Engineer: What surface does this nanobody cover on its target, a GntR family transcriptional regulator?

The target sequence is: MDPQWDDSVPIYRQLRDRVVAMILEGVLKEGDPLPSVRSVAADFRLNPLTVLKGYQQLVDEQLVEKRRGRGMFVSPGARNALMKDERQRFLEDEWPRISATIQRLGLSQEELQRAAAAAQPQAAWPSATVKGAGSEGESEGEDDERSN

The starting nanobody is: DVQLVESGGGSVQAGGSLRLSCAASGKTSSIAGMGWFRQAPGKEREGVAAGLFMYDRTYYADSVKGRFTVSLDNAENTVYLQMNSLKPEDTALYYCAAATLAALLLGFSEDYFYWGQGTQVTVSS

The two are predicted to dock like this:
């Protein structure tokens, strides 16, 4: 598999951002192992050091932790920390630009609400339909292992 | 490198049941997740149910939760979809899909999935 990388952004940064997106979307949960450096490098025909650099950035940000002899795992609290930072960054950096554009274009609240309601999610892997009996808020970060 | 073959489709009355199966062959050692998508005429393809071998975890669309059950057989590289309490709106072409763990977890689009040719499910009222 040969994904389309953005040539203007270092590959290790794009890898880091993809893992972050998966954590935010809940596909990759706290305590889950990341795919091994070797398997990612093989699957996407990347230099293993490039993959490791992207994973090391996640470790440095405390979003992922190394476990002795077992690889790398999503850290406890990673999603909450990412959501907090993303919310703050959106309100501080993006929203002022979007708000200025809304004013410049004279867009009404009704037009914005209509556009939002018409938006449809793209086809995607099914998600968030299985909350275990203990919910995602389970302590210890333990996932329900029930197979259905 | 991976071929997926669906079976088990057919016609059934509303309230009935069907069981779909999909077997993967070829270079299957890298497959970490398998699942089902469906496409009704004139609609976009939507995810139905899926499972991940590594995490032993399953996922369902809200529209099928409680009625459909996905199960995985790692030894046979096979995914099953048990469909109970079928409704006419479940009528669609059902596709099997498979992905590596890396493709799935790193957020690549479904273009990095392997796809079956589809099996028709028709539910009459």
């Amino acid at each position: 598999m040969d994904p389309q990388w953005d040539d203007s952004v270092p590959i290790y940064r794009q890898l880091r951002d993809r893992v972050v997106a998966m954590i935010l979307e809940g596909v990759l949960k706290e305590g889950d192992p990341l795919p091994s450096v070797r398997s990612v490098a093989a699957d996407f025909r990347l230099n293993p050091l490039t993959v490791l650099k992207g994973y090391q950035q996640l470790v440095d940000e405390q979003l992922v932790e190394k476990r002795r002899g077992r690889g790398m795992f999503v850290s406890p609290g990673a999603r909450n920390a990412l959501m907090k930072d993303e919310r703050q960054r959106f309100l501080e950096d993006e929203w002022p630009r979007i708000s200025a554009t809304i004013q410049r274009l004279g867009l009404s609240q009704e037009e914005l609400q209509r556009a939002a309601a018409a938006a449809q999610p793209q086809a995607a892997w099914p998600s968030a339909t299985v909350k275990g009996a203990g919910s995602e808020g389970e302590s210890e970060g333990e996932d329900d292992e029930r197979s259905n | 490198d991976v071929q997926l073959v669906e079976s088990g489709g057919g016609s059934v009355q509303a309230g009935g049941s069907l069981r779909l199966s999909c077997a993967a062959s070829g270079k299957t050692s890298s497959i970490a997740g398998m699942g089902w998508f469906r496409q009704a005429p004139g609609k976009e393809r939507e995810g139905v149910a899926a499972g991940l071998f590594m995490y032993d975890r399953t996922y369902y669309a809200d529209s099928v939760k409680g009625r459909f059950t996905v199960s995985l057989d790692n030894a046979e590289n096979t995914v099953y979809l048990q469909m109970n309490s079928l409704k006419p709106e479940d009528t669609a072409l059902y596709y099997c899909a498979a992905a590596t763990l890396a493709a799935l977890l790193l957020g690549f689009s479904e273009d990095y999935f392997y796809w079956g040719q589809g099996t028709q499910v028709t539910v009459s009222s």

Analyst: Its CDR3 lies across target Arg18, Pro35, Val40 and Phe44, while CDR2 meets the target loop from Leu28 to Pro33. Several binder residues also gather around Trp125 in the target's tail. Numbering runs sequentially along each chain, without an antibody scheme. Every structure and binding effect here is computed, not measured.

Engineer: The first round makes p.Tyr55Asn in CDR2 and p.Leu104Val in CDR3. How does it fare?

Analyst: Predicted binding is reduced, so the start remains the working design. Binder Tyr55 rests against target Leu28, Asp32 and Pro33 and hydrogen-bonds to the Pro33 backbone, while binder Leu104 meets target Trp125. Both replacements are smaller and may lose that coverage, but the variant cannot be placed reliably.

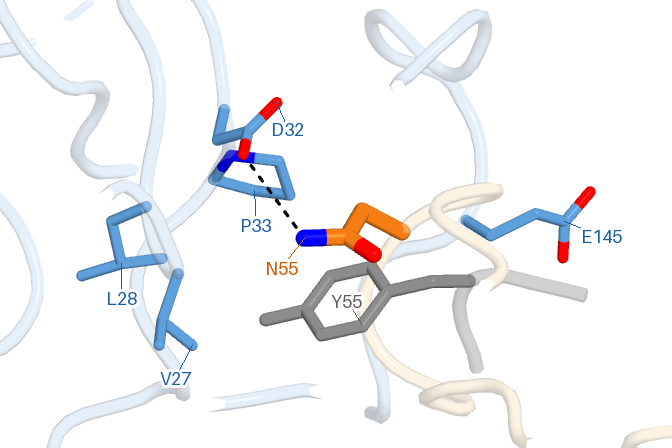
Binder p.Tyr55Asn near target Leu28, Asp32 and Pro33, with the old side chain gray, the new one orange and target residues blue. Only one of the repeated predictions is pictured each time, with dashes for its possible hydrogen bonds; the description keeps to bonds found in a majority of the models.

Engineer: What about p.Ala102Gln with p.Leu105Phe, both in CDR3?

Analyst: Predicted binding is improved, and both enter the working design. Binder Leu105 reaches only target Pro35, whereas phenylalanine also meets Leu15, Arg18, Val19, Met22, Val40 and Phe44, a mostly hydrophobic patch suited to a broad ring. Binder Gln102 keeps alanine's contact with target Phe44, gives up Val40, and hydrogen-bonds with Asp43. The binder also repositions, and neither substitution can take sole credit.

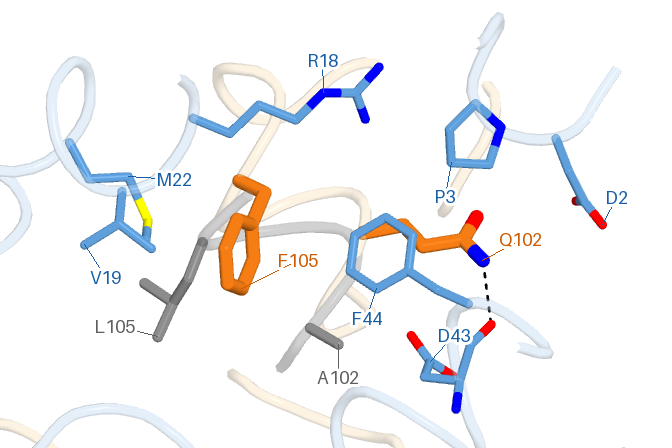
Binder p.Leu105Phe and p.Ala102Gln among target Arg18, Val19, Met22, Asp43 and Phe44.

Engineer: Next come p.Gly51Asn and p.Tyr59Pro in CDR2.

Analyst: The pair scores far below the working design. Binder Gly51 only grazes target Trp125, while binder Tyr59 lies against target Pro126 and Val130. Proline removes that ring and constrains the backbone, and asparagine adds bulk. Either could matter, and no dependable placement emerges to distinguish them.

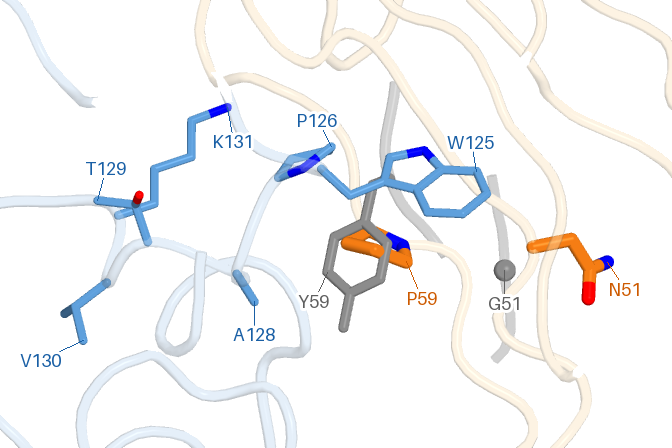
Binder p.Tyr59Pro and p.Gly51Asn near target Trp125, Pro126 and Val130.

Engineer: What does p.Phe108Ser do in CDR3?

Analyst: It is expected to hurt. In the working design, binder Phe108 sits against target Trp125. Serine merely brushes target Gln122 through Trp125 as the binder moves, probably because a small polar group cannot replace an aromatic face.

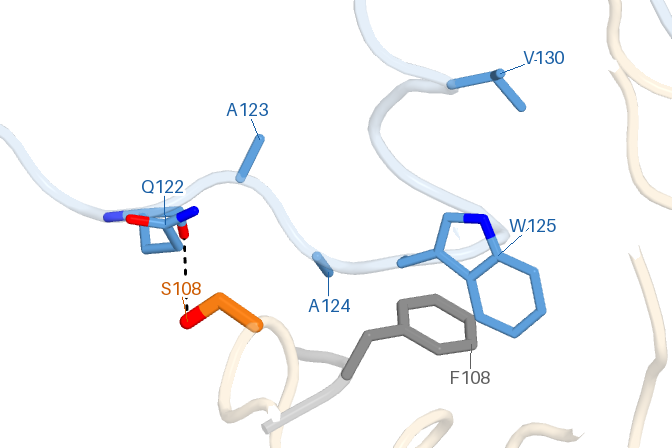
Binder p.Phe108Ser beside target Gln122, Ala123, Ala124 and Trp125.

Engineer: And p.Arg57Ile with p.Thr58Leu in CDR2?

Analyst: Predicted binding is sharply reduced. Binder Arg57 forms a salt bridge with target Asp32 and leans on Lys29 despite their like charges. Binder Thr58 only skims target Ala133 and Gly134. Isoleucine cannot make the bridge, a plausible cause, though two residues change and the resulting arrangement is uncertain.

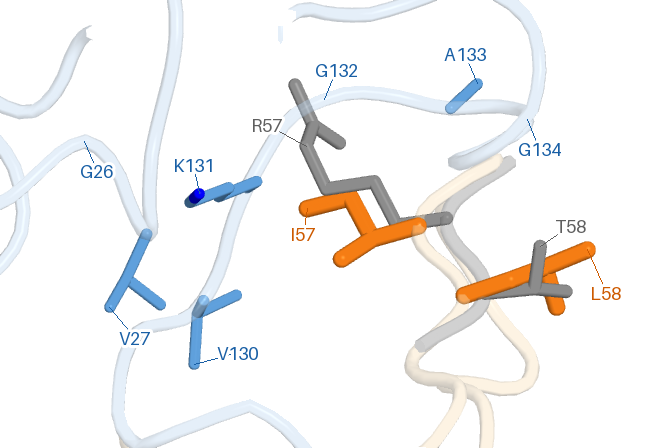
Binder p.Arg57Ile and p.Thr58Leu, overlaid on the earlier design's pose, near target Val27, Ala133 and Gly134.

Engineer: How does p.Leu104Ile in CDR3 compare?

Analyst: Predicted binding is essentially unchanged, so leucine stays. Binder Leu104 now contacts target Met22 and Val27, which isoleucine touches more lightly. Binder Arg57 gains a hydrogen bond to the target Val27 backbone, possibly offsetting the looser fit.

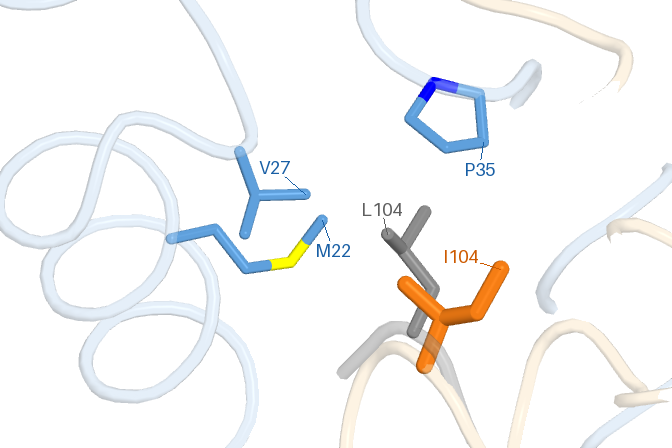
Binder p.Leu104Ile beside target Met22, Val27 and Pro35.

Engineer: What happens with p.Arg57Tyr alone?

Analyst: It is predicted to be strongly deleterious, and the complex has no trustworthy arrangement. Tyrosine, like isoleucine, lacks the positive charge that pairs with target Asp32. This single substitution supports the inference that the salt bridge matters.

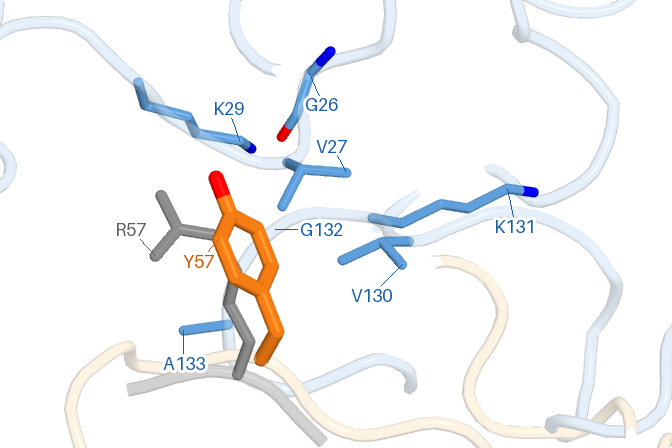
Binder p.Arg57Tyr, overlaid on the earlier design's pose, near target Gly26, Val27 and Lys29.

Engineer: The next round combines p.Ala99Phe and p.Phe108Ile in CDR3.

Analyst: It scores below the working design. Binder Phe99 extends alanine's contact with target Trp125 to Pro126, but binder Ile108 leaves Trp125 and just grazes Ser127. In the altered pose, binder Leu101 and Gln102 lose backbone hydrogen bonds to target Asp43, and binder Leu106 leaves target Arg18. A ring at 99 apparently does not substitute for one at 108.

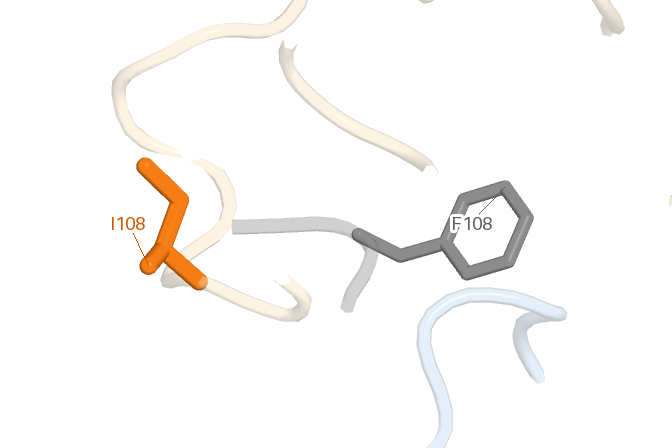
Binder p.Phe108Ile, with the old binder overlaid on the new pose and no target residue close enough to draw.

Engineer: What about p.Tyr59Arg in CDR2?

Analyst: It is expected to hurt badly. Tyrosine's ring covers target Pro126 and Val130, nonpolar partners that probably suit a flexible, charged side chain poorly. The variant's own contacts cannot be read with confidence.

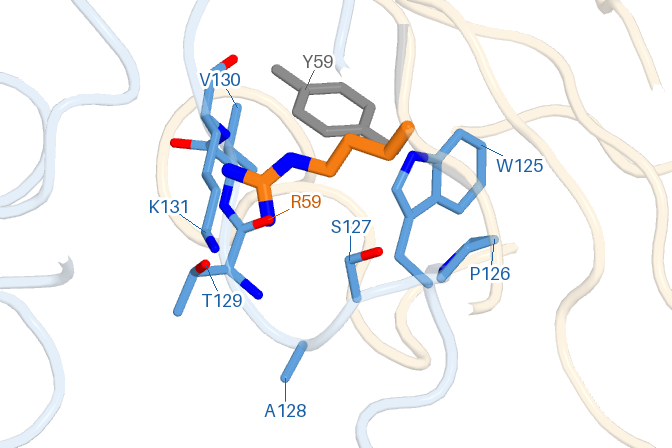
Binder p.Tyr59Arg, overlaid on the earlier design's pose, near target Trp125, Pro126 and Val130.

Engineer: How do p.Met34Gln and p.Gly35Pro in CDR1 fare?

Analyst: They score above the working design, and both are carried forward. Binder Pro35 settles against target Trp125, which glycine only brushed, and proline rings often stack well on aromatic faces. Binder residue 34 remains a glancing contact. As the pose adjusts, binder Met54 leaves target Pro33 and binder Phe113 leaves target Trp125.

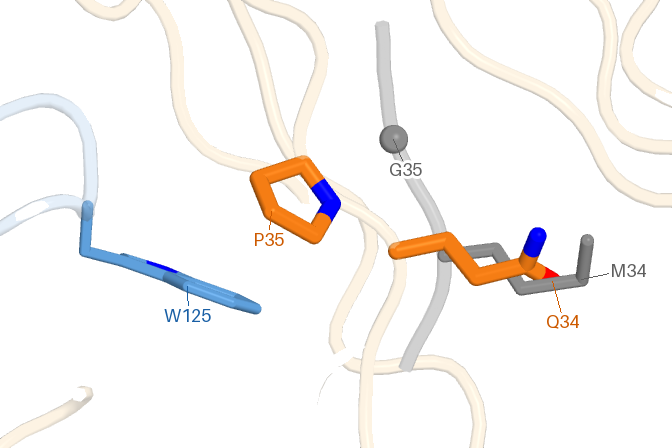
Binder p.Gly35Pro and p.Met34Gln beside target Trp125.

Engineer: Then comes p.Pro35Gly in CDR1 with p.Gln102Ser in CDR3.

Analyst: Predicted binding is greatly reduced. Binder Gly35 again hardly reaches target Trp125, though binder Phe37 gains contact there. Binder Ser102 still hydrogen-bonds to target Asp43 but loses glutamine's backbone-mediated bonds, and binder Phe105 slips off target Leu15. Both sites may contribute.

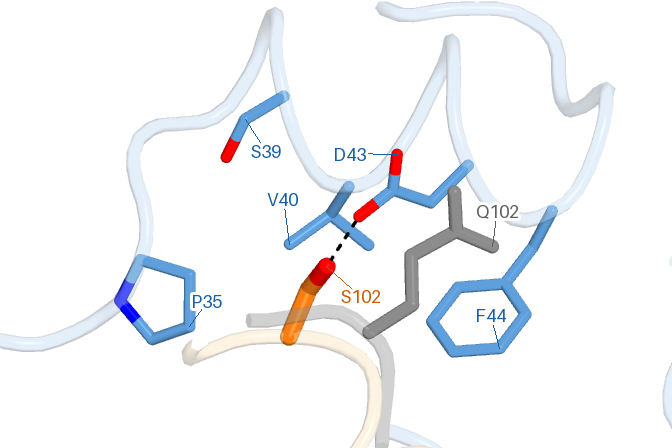
Binder p.Gln102Ser, with the old binder overlaid on the new pose, near target Val40, Asp43 and Phe44.

Engineer: And p.Gln34Met in CDR1 with p.Gln102Arg in CDR3?

Analyst: The combination is predicted to be deleterious. Binder Met34 loses glutamine's faint contact with target Trp125, while binder Arg102 keeps the hydrogen bonds to target Asp43 and the contact with Phe44. The binder moves, but these contacts do not explain the decline.

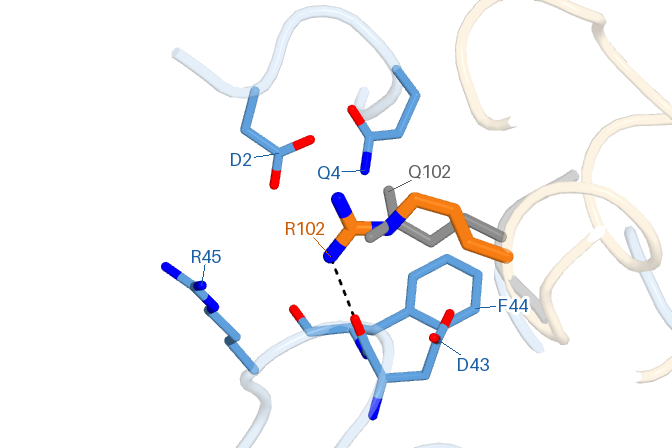
Binder p.Gln102Arg among target Asp2, Gln4, Asp43, Phe44 and Arg45.

Engineer: What does p.Leu106Asn do in CDR3?

Analyst: Predicted binding is greatly improved, and this becomes the working design. Leucine simply rests against target Arg18, whereas asparagine hydrogen-bonds to both Arg18 and Gln4. A short amide seems to suit this polar rim of the hydrophobic patch. In the adjusted pose, binder Gln102 also bonds to target Gln4.

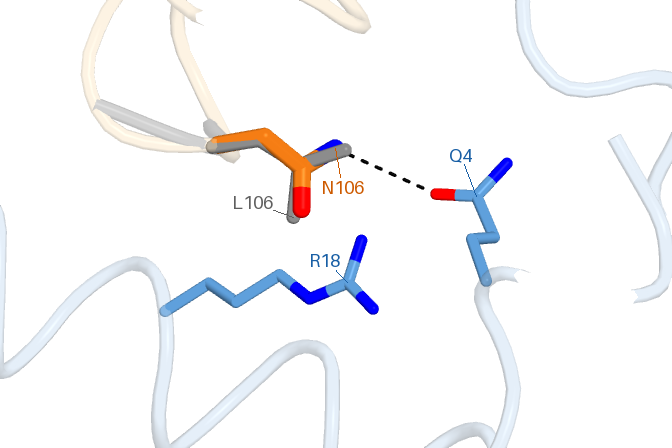
Binder p.Leu106Asn beside target Gln4 and Arg18.

Engineer: Next are p.Ser30His in CDR1 and p.Asp111Glu in CDR3.

Analyst: Together they are predicted to be neutral, and neither is kept. Binder His30 lies against target Ala42 and Asp43, where serine only skimmed Asp43. Binder residue 111 makes no lasting contact in either form. Extra contact alone need not bring a gain.

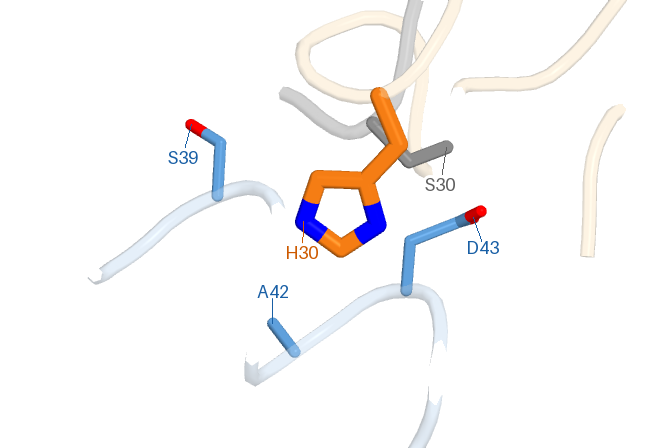
Binder p.Ser30His near target Ser39, Ala42 and Asp43.

Engineer: What about p.Gln34Met by itself?

Analyst: Predicted binding is about unchanged, so glutamine remains. Either side chain only grazes target Trp125. That suggests binder Pro35 supplied the earlier CDR1 gain, although the background has since changed.

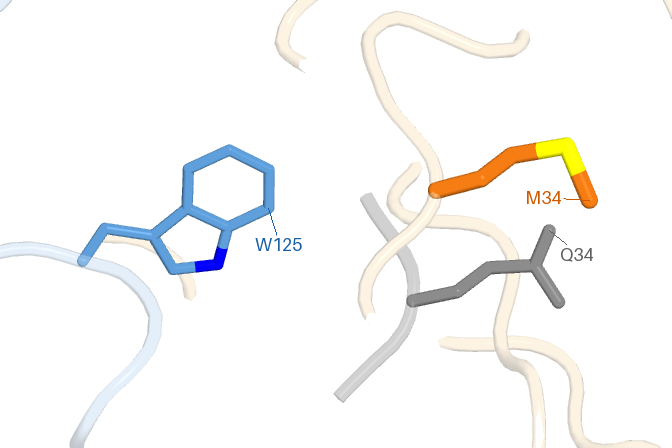
Binder p.Gln34Met beside target Trp125.

Engineer: How do p.Gln102Tyr and p.Asn106Lys in CDR3 compare?

Analyst: They score far below the working design. Binder Tyr102 contacts target Pro3 and Phe44 and bonds to Asp43 through its own backbone, but loses glutamine's bonds to target Gln4 and the Asp43 backbone. Binder Lys106 loses asparagine's hydrogen bonds and brings positive charge near target Arg18. The polar network seems to unravel, though neither substitution is isolated.

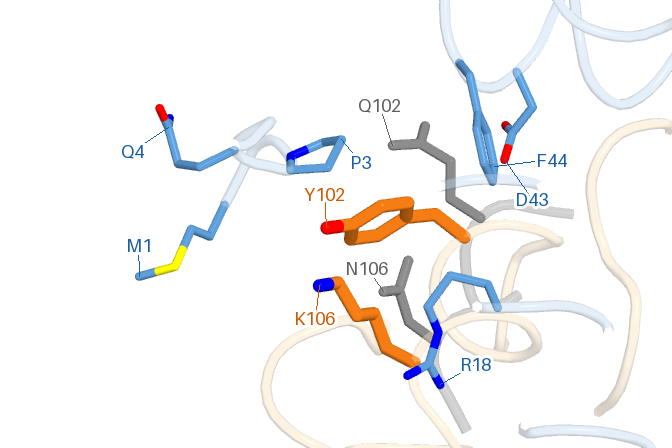
Binder p.Gln102Tyr and p.Asn106Lys among target Pro3, Gln4, Arg18, Asp43 and Phe44.

Engineer: And p.Gln102Arg alone?

Analyst: It is expected to hurt. Arginine gains salt bridges with target Asp2 and Asp43, but approaches the like-charged target Arg45, and neither it nor binder Asn106 now bonds to target Gln4. Those costs may outweigh the bridges. Arginine also accompanied a decline before Asn106 was present, so that residue's lost bond is unlikely to be the whole explanation.

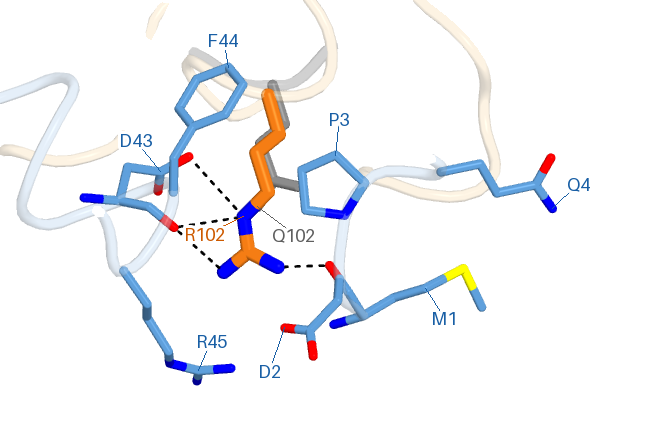
Binder p.Gln102Arg among target Asp2, Gln4, Asp43 and Arg45.

Engineer: What does p.Gly51Ile do in CDR2?

Analyst: Predicted binding is reduced. Binder Gly51 has no persistent target contact, and isoleucine adds only a light touch on target Trp125. The binder shifts, regaining target Pro33 through its Met54, but its Gln102 and Asn106 both lose their bonds to target Gln4. Bulk here may disturb CDR3 indirectly.

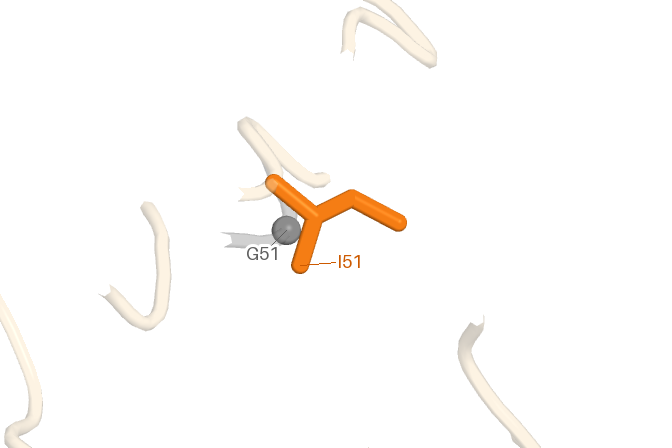
Binder p.Gly51Ile, with no target residue close enough to draw.

Engineer: Which design leads overall?

Analyst: The one carrying p.Met34Gln, p.Gly35Pro, p.Ala102Gln, p.Leu105Phe and p.Leu106Asn. It scores far above the start, with a confidently predicted interface.

Its sequence is: DVQLVESGGGSVQAGGSLRLSCAASGKTSSIAGQPWFRQAPGKEREGVAAGLFMYDRTYYADSVKGRFTVSLDNAENTVYLQMNSLKPEDTALYYCAAATLQALFNGFSEDYFYWGQGTQVTVSS

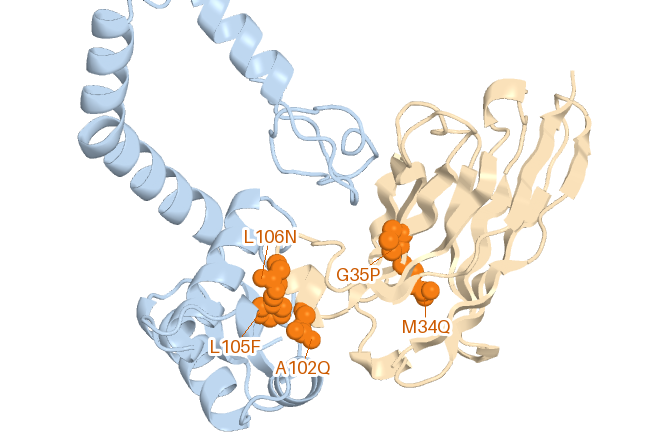
The whole final complex, with the target pale blue, the binder pale orange and side chains that differ from the start as orange spheres.

Engineer: What does this target want from a binder?

Analyst: The predictions favor a hydrophobic center with a polar rim. Binder Phe105 covers the patch around target Val19, Met22, Val40 and Phe44, flanked by binder Leu101 and Leu104. At the rim, they favor neutral amides: binder Gln102 bonding to target Gln4 and Asp43, and binder Asn106 to target Gln4 and Arg18.

They also favor ring-shaped side chains around target Trp125 and Pro126, supplied by binder Pro35, Tyr59 and Phe108. Against the target loop, binder Arg57 pairs with Asp32 and binder Tyr55 covers Leu28 and Pro33, though that tyrosine is never changed alone.

The predictions argue against removing the charge at binder position 57, losing the rings at 59 or 108, adding bulk at 51, or placing arginine at 102, even when it makes new salt bridges.